A nanobody against the QdtA cupin domain

The binder covers a patch of loops and short strand segments where aromatic side chains lie among charged ones. This surface belongs to the sugar 3,4-ketoisomerase QdtA cupin domain-containing protein from an unclassified Nonlabens. All structures and outcomes here are model predictions, not experimental results.

Target sequence: MIKPRLINGGIARDHRGSITFNNDLDLTAVKRMYCVHNENTDLRRGWQGHRIEQRWFTAIQGSFKVDLVHLDSFDVKMDYHSSFVLTGDISQTLWIPAGYVSCIKANTLENKLLIFADYKMGEIEDEYRFDLGHFNLF

Starting nanobody, numbered sequentially rather than by an antibody scheme: QVQLQESGGGLVQAGGSLRLSCAASGNDFSDYPFGWYRQAPGKEREFVAGIGFDGTRYADSVKGRFTISRDNAKNTVYLQMNSLKPEDTAVYYCAARDLKAGTDYWGQGTQVTVSS

Predicted complex (target, then binder):
């Protein structure tokens, strides 16, 4: 089972402001980009994910909690559930391999989550959804 | 209506073998995830073995003794249980995930009893 991981970058600062960068992030496979904003901190987006498509999540404003469940897992108390906190205060990207569904919750009222994916919209039938209560995590 | 039916349980002496079957009906579960779970009296249900698009997985307590396999043409998953121990005594449950519907189905269970 391939597990999600964080890819860390950096921030350079001077009198003009800052440049947030991630030189270890390989964008060669990326074919799609979109940005998520949650209107409040109580909203959850999920469960939604892919069997074939992989994704990259980067918080560019505020903070998010991202919960991941593998599609082959029937017991999310074990190795197949991962939880990450992403913040725009540091350069980090969560790589999500194929086979995971995600649930996204903002921790801050101002928030933006930048998402890359390796398939174009509608290129394949690969979207899977479960009700928020399905895995008994919330 | 989707149903999962386990079969092949029973009484066996330690060191023996059993083969469990889980036949799905009411939908085609080809390449969808299946899992075997077990529950002994007074204990929580625990994972035993699974088969999905990442291949097969096993709990540490059964690795090397149990083998999960699938026959998509029969919509059926099997659990071959070898070198059985008294600690394997439990009700064994099959689960299937309908990825399109976002729904999991569970069988009613089959009793496996391993005597000394």
């Amino acid at each position: 089972m391939i597990k999600p991981r964080l890819i860390n970058g950096g921030i350079a600062r001077d009198h003009r402001g800052s440049i947030t960068f991630n030189n270890d992030l390989d964008l060669t496979a990326v074919k799609r980009m979109y940005c998520v904003h949650n209107e409040n901190t109580d909203l959850r987006r999920g469960w939604q994910g892919h069997r074939i498509e992989q994704r990259w999540f980067t918080a560019i404003q505020g903070s998010f909690k991202v919960d991941l469940v593998h599609l082959d897992s029937f017991d999310v108390k074990m190795d197949y559930h991962s939880s990450f906190v992403l913040t725009g205060d540091i350069s980090q990207t969560l790589w999500i391999p194929a086979g995971y569904v995600s649930c996204i919750k903002a921790n801050t009222l101002e928030n933006k989550l930048l998402i890359f994916a390796d398939y174009k919209m509608g290129e394949i039938e690969d979207e899977y959804r479960f009700d928020l209560g399905h895995f008994n995590l919330f | 209506q989707v149903q999962l039916q386990e079969s092949g349980g029973g009484l066996v002496q330690a060191g023996g073998s059993l083969r469990l079957s889980c036949a799905a009906s009411g939908n085609d579960f080809s390449d969808y995830p299946f899992g075997w779970y077990r529950q002994a009296p007074g204990k929580e249900r625990e994972f035993v073995a699974g088969i999905g698009f990442d291949g097969t997985r096993y709990a540490d307590s059964v690795k090397g003794r149990f083998t999960i396999s699938r026959d998509n043409a029969k919509n059926t998953v099997y659990l071959q249980m070898n070198s059985l121990k008294p600690e394997d005594t439990a009700v064994y449950y099959c689960a299937a995930r309908d990825l399109k519907a976002g729904t999991d189905y569970w069988g009613q269970g089959t009793q496996v009893t391993v005597s000394s």

Initially, binder P33, Y37, A95, R97, D104 and W106 surround target F74. Binder R97 also hydrogen-bonds to the backbone of target L71 and S73, while CDR2 runs alongside target D72. Each variant is made from, and compared with, the best design so far. All replacements are in the binder.

With A95I+G102P+D104W, the binder is predicted to bind much more loosely, and no reliable pose emerges. Binder A95 and D104 had both rested on target F74, with D104 also hydrogen-bonding to target H134. Larger side chains may crowd this spot, and proline may distort CDR3.

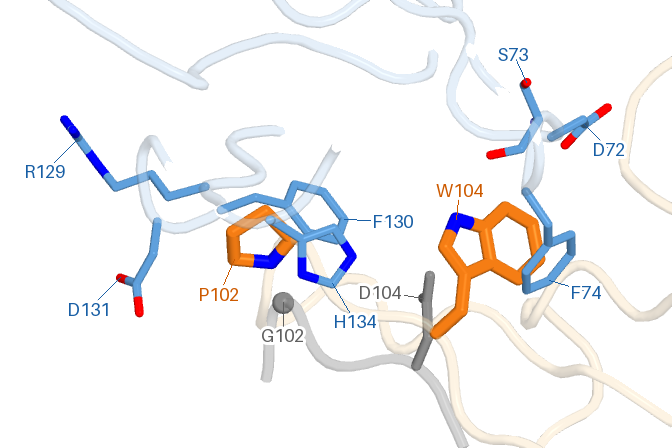
D104W and G102P laid onto the earlier pose near target F74, F130 and H134, with old side chains gray, new ones orange and target residues blue. Here and below, any dashes link polar atoms that lie close in one sampled model; the description keeps to bonds found in a majority of the models.

Applied to this binder, G52E+R57L+R97E is predicted to be highly detrimental, leaving its placement uncertain. Glutamate cannot donate the hydrogen bonds of binder R97, nor leucine that of binder R57 to the target D72 backbone. Binder E52 would also bring negative charge near that aspartate.

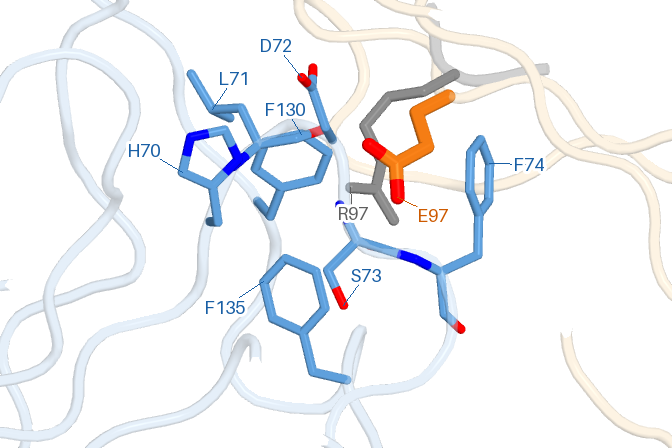
R97E laid onto the earlier pose near target L71, S73 and F74.

The P33L+R57P+D104Y variant's predicted grip is far looser than before, with no dependable pose. Binder P33 had nestled against target D72 and F74, where leucine may fit poorly. The original hydrogen bonds from binder side chains 57 and 104 are probably forfeited too.

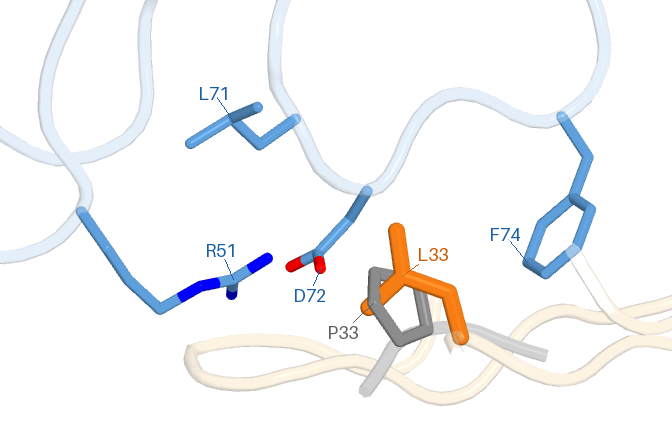
P33L beside target D72 and F74.

When R97Q+G102E modifies the binder, its computed affinity falls steeply and the complex is left unresolved. Glutamine may be too short to reach the target backbone as binder R97 does. Glutamate adds bulk and charge where binder G102 only grazed target R129, F130 and H134.

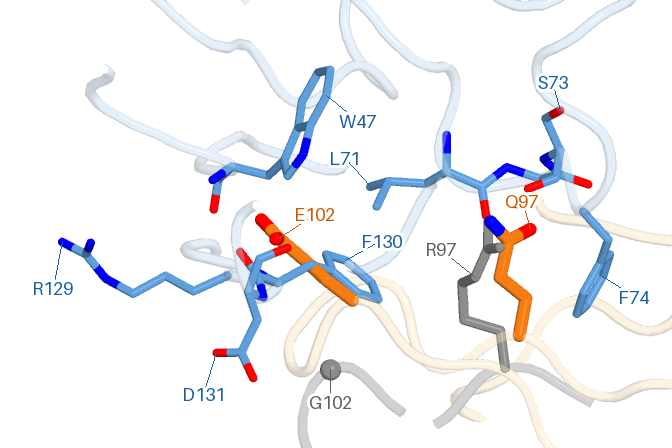
R97Q and G102E laid onto the earlier pose near target S73, R129 and F130.

With P33I+L99V, predicted binding is much weaker, and the binder finds no clear position. Binder L99 had spanned target R51, L71 and Y128, which the shorter valine may not manage. Isoleucine also removes the compact proline ring beside target F74.

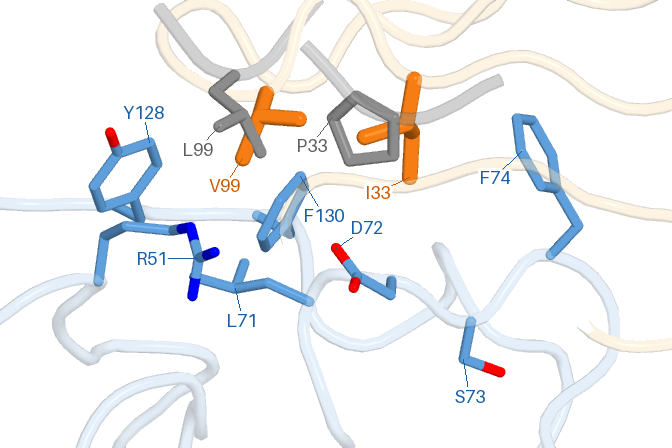
P33I and L99V among target R51, L71, F74 and Y128.

Y32F+D54A+G102A is predicted to benefit binding. Binder D54 had hydrogen-bonded to target H70 but sat close to the like charge of target D72. Alanine removes that charge, keeps the backbone hydrogen bond to D72 and touches target M1. Binder A102 now rests on target F130, and binder R45 gains a salt bridge to target D75. Binder position 32 makes no lasting contact either way. Charge relief and added packing plausibly both help, and this variant becomes the best design so far.

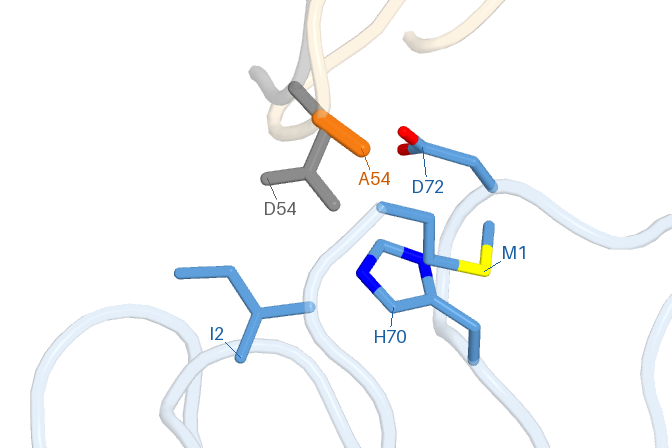
D54A near target M1, H70 and D72.

The G35S+F53V+R97M variant's modelled grip is far looser, and its pose is unreliable. Methionine keeps much of binder R97's length but cannot donate its hydrogen bonds. Valine offers target R51 less surface than binder F53 did, while serine enlarges binder position 35 beside target F74.

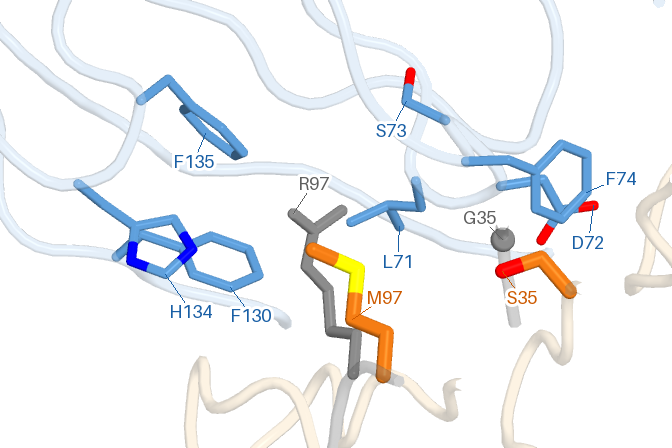
R97M and G35S near target L71, S73 and F74.

G52A+R97N+A102G changes the binder next, and expected affinity drops sharply, with no settled arrangement. Asparagine is probably too short to stand in for binder R97. Glycine gives up binder A102's contact with target F130, and binder A52 adds a methyl group close to target D72.

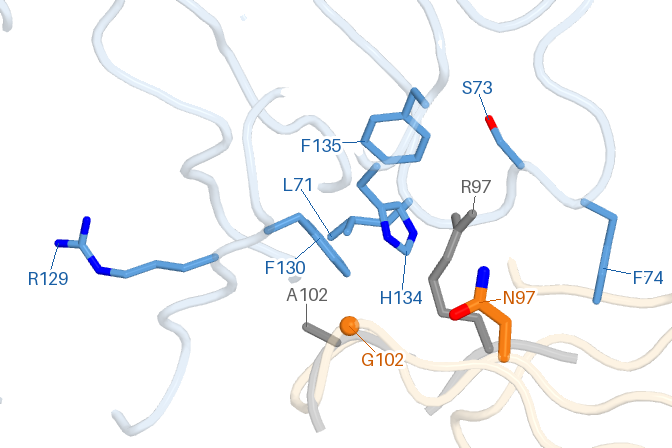
R97N and A102G near target S73, F74 and F130.

With F53I+T56I+R57K, the binder is predicted to bind more tightly. Binder I53 keeps the contact with target R51 and the backbone hydrogen bond to target D72, and adds packing against target L71, suggesting a better fit. Binder R57 had engaged target M1, D72 and, in the latest model, D79; lysine lies against target Y80 instead. Binder position 56 stays off the interface. All three replacements are carried forward, their separate effects unknown.

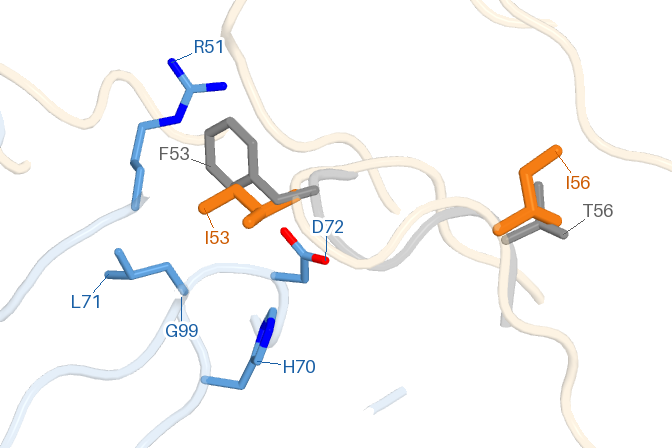
F53I and T56I, with target R51, L71 and D72.

Applied here, G35I+A96V+R97W is predicted to be severely detrimental, yielding no credible pose. Binder G35 and A96 had only brushed target F74. Enlarging both, while exchanging the flexible binder R97 for a rigid ring system, may leave that phenylalanine too little room.

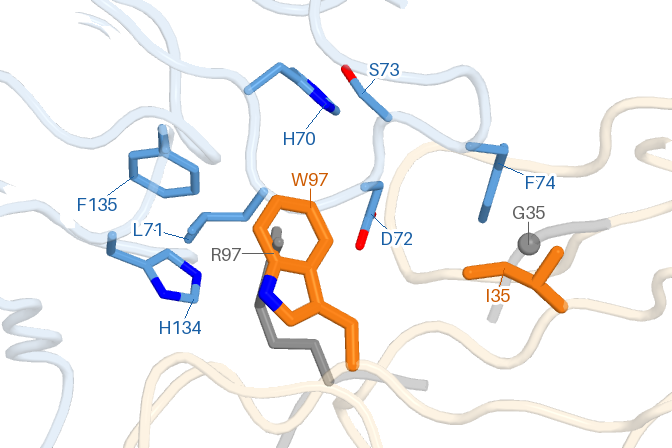
R97W and G35I near target L71, S73 and F74.

The I53W+K57Y+K100R variant's predicted grip is much looser than before. Binder W53 touches target R51 and I52 but loses target L71, and binder positions 53 and 54 both lose their backbone hydrogen bonds to target D72. Binder Y57 hydrogen-bonds to that aspartate instead. Binder R100 bonds to target E125 and Y128, though it nears the like charge of target R51. The bulky tryptophan may be displacing CDR2.

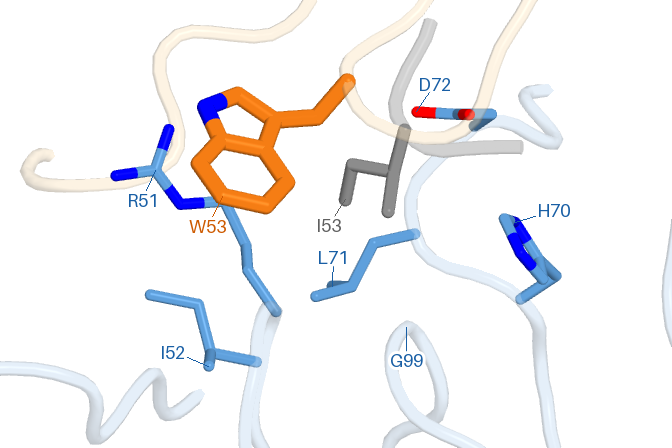
I53W near target R51, I52, L71 and D72.

When F29I+K100R modifies the binder, its computed affinity rises. Binder K100 had hardly reached the target, whereas arginine hydrogen-bonds to the target E125 backbone and to target Y128, and lies against that ring. Binder D104 regains packing on target H134. Binder position 29 has no steady contact, so arginine is the likelier contributor, which suggests that the preceding variant suffered from its other replacements. This is now the best design so far.

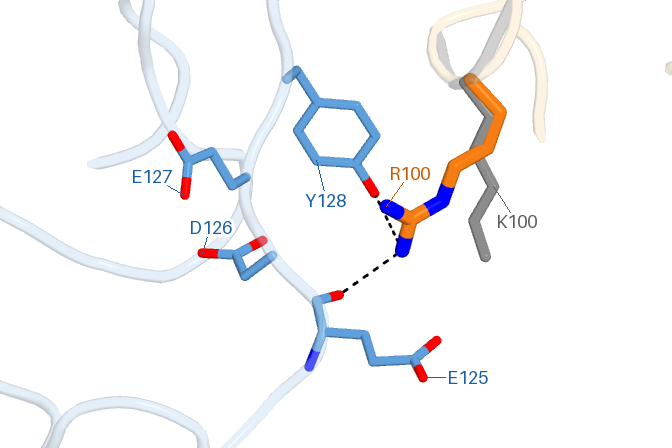
K100R beside target E125 and Y128.

With A54N+L99F, predicted binding is far weaker. Binder N54 hydrogen-bonds to target H70 but gives up target M1 and the backbone bond to target D72. Binder F99 keeps leucine's partners and adds target F130, yet binder P33 loses target D72 and binder I53 shifts from target G99 toward D72. The larger residues may unseat their neighbors.

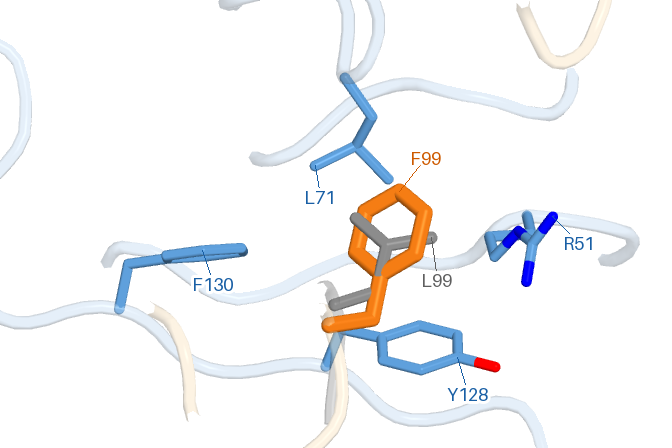
L99F among target R51, L71, Y128 and F130.

I53R+A102P+T103Y is predicted to be strongly detrimental, and the binder cannot be placed reliably. Arginine would put positive charge where binder I53 lay against target R51. Proline may strain the loop where binder A102 met target F130, and tyrosine adds bulk where binder T103 skimmed target H134.

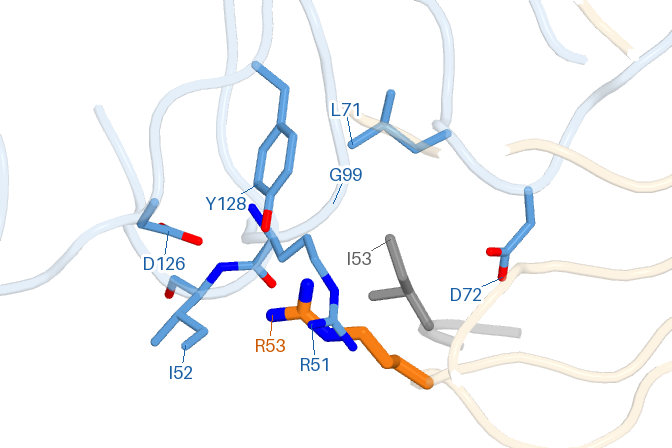
I53R laid onto the earlier pose near target R51, L71 and D72.

The R97F+R100W+A102K variant's expected grip is far looser, again without a trustworthy pose. The aromatic rings are unlikely to reproduce the hydrogen bonds from the two binder arginines to the target backbone. Lysine brings a long, charged side chain to the spot beside target F130.

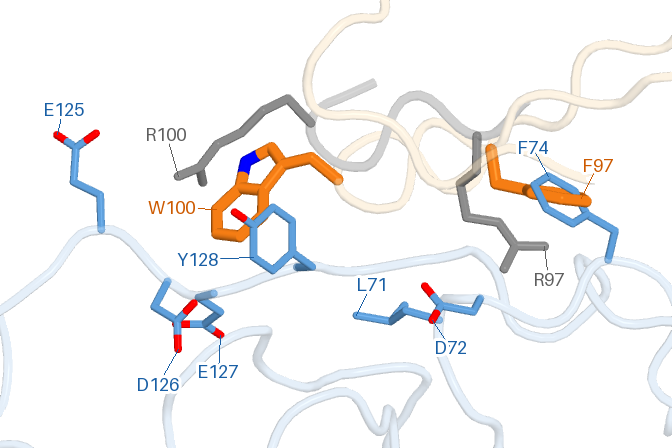
R97F and R100W laid onto the earlier pose near target L71, F74, E125 and Y128.

The best design overall carries F29I+Y32F+F53I+D54A+T56I+R57K+K100R+G102A. It is predicted to bind far better than the starting nanobody, and its interface is modelled with confidence.

Final sequence: QVQLQESGGGLVQAGGSLRLSCAASGNDISDFPFGWYRQAPGKEREFVAGIGIAGIKYADSVKGRFTISRDNAKNTVYLQMNSLKPEDTAVYYCAARDLRAATDYWGQGTQVTVSS

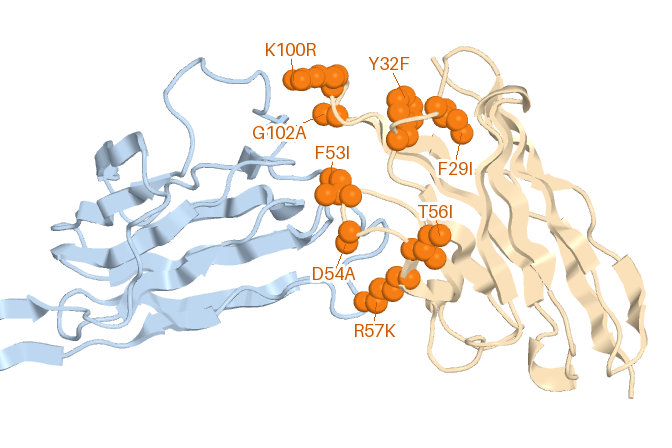
The final complex, with the target pale blue, the binder pale orange and side chains that differ from the start as orange spheres.

The predictions favor a binder that encloses target F74 and hydrogen-bonds to the neighboring backbone. Binder Y37, A95, R97, D104 and W106 form that enclosure, with P33 nearby and R45 pairing with target D75. Every variant lacking binder R97 fares far worse, although each also carries other replacements.

Around this core, the models prefer medium aliphatic side chains at binder positions 53 and 99, facing target R51 and L71. They favor alanine at binder 54, near target D72, and at binder 102, against target F130, along with arginine at binder 100 to reach target E125 and Y128.

The predictions argue against crowding target F74, large rings at binder 53 or 99, proline at binder 57 or 102, and like charges beside target D72 or R51. Because no replacement is tested alone, these preferences remain inferences.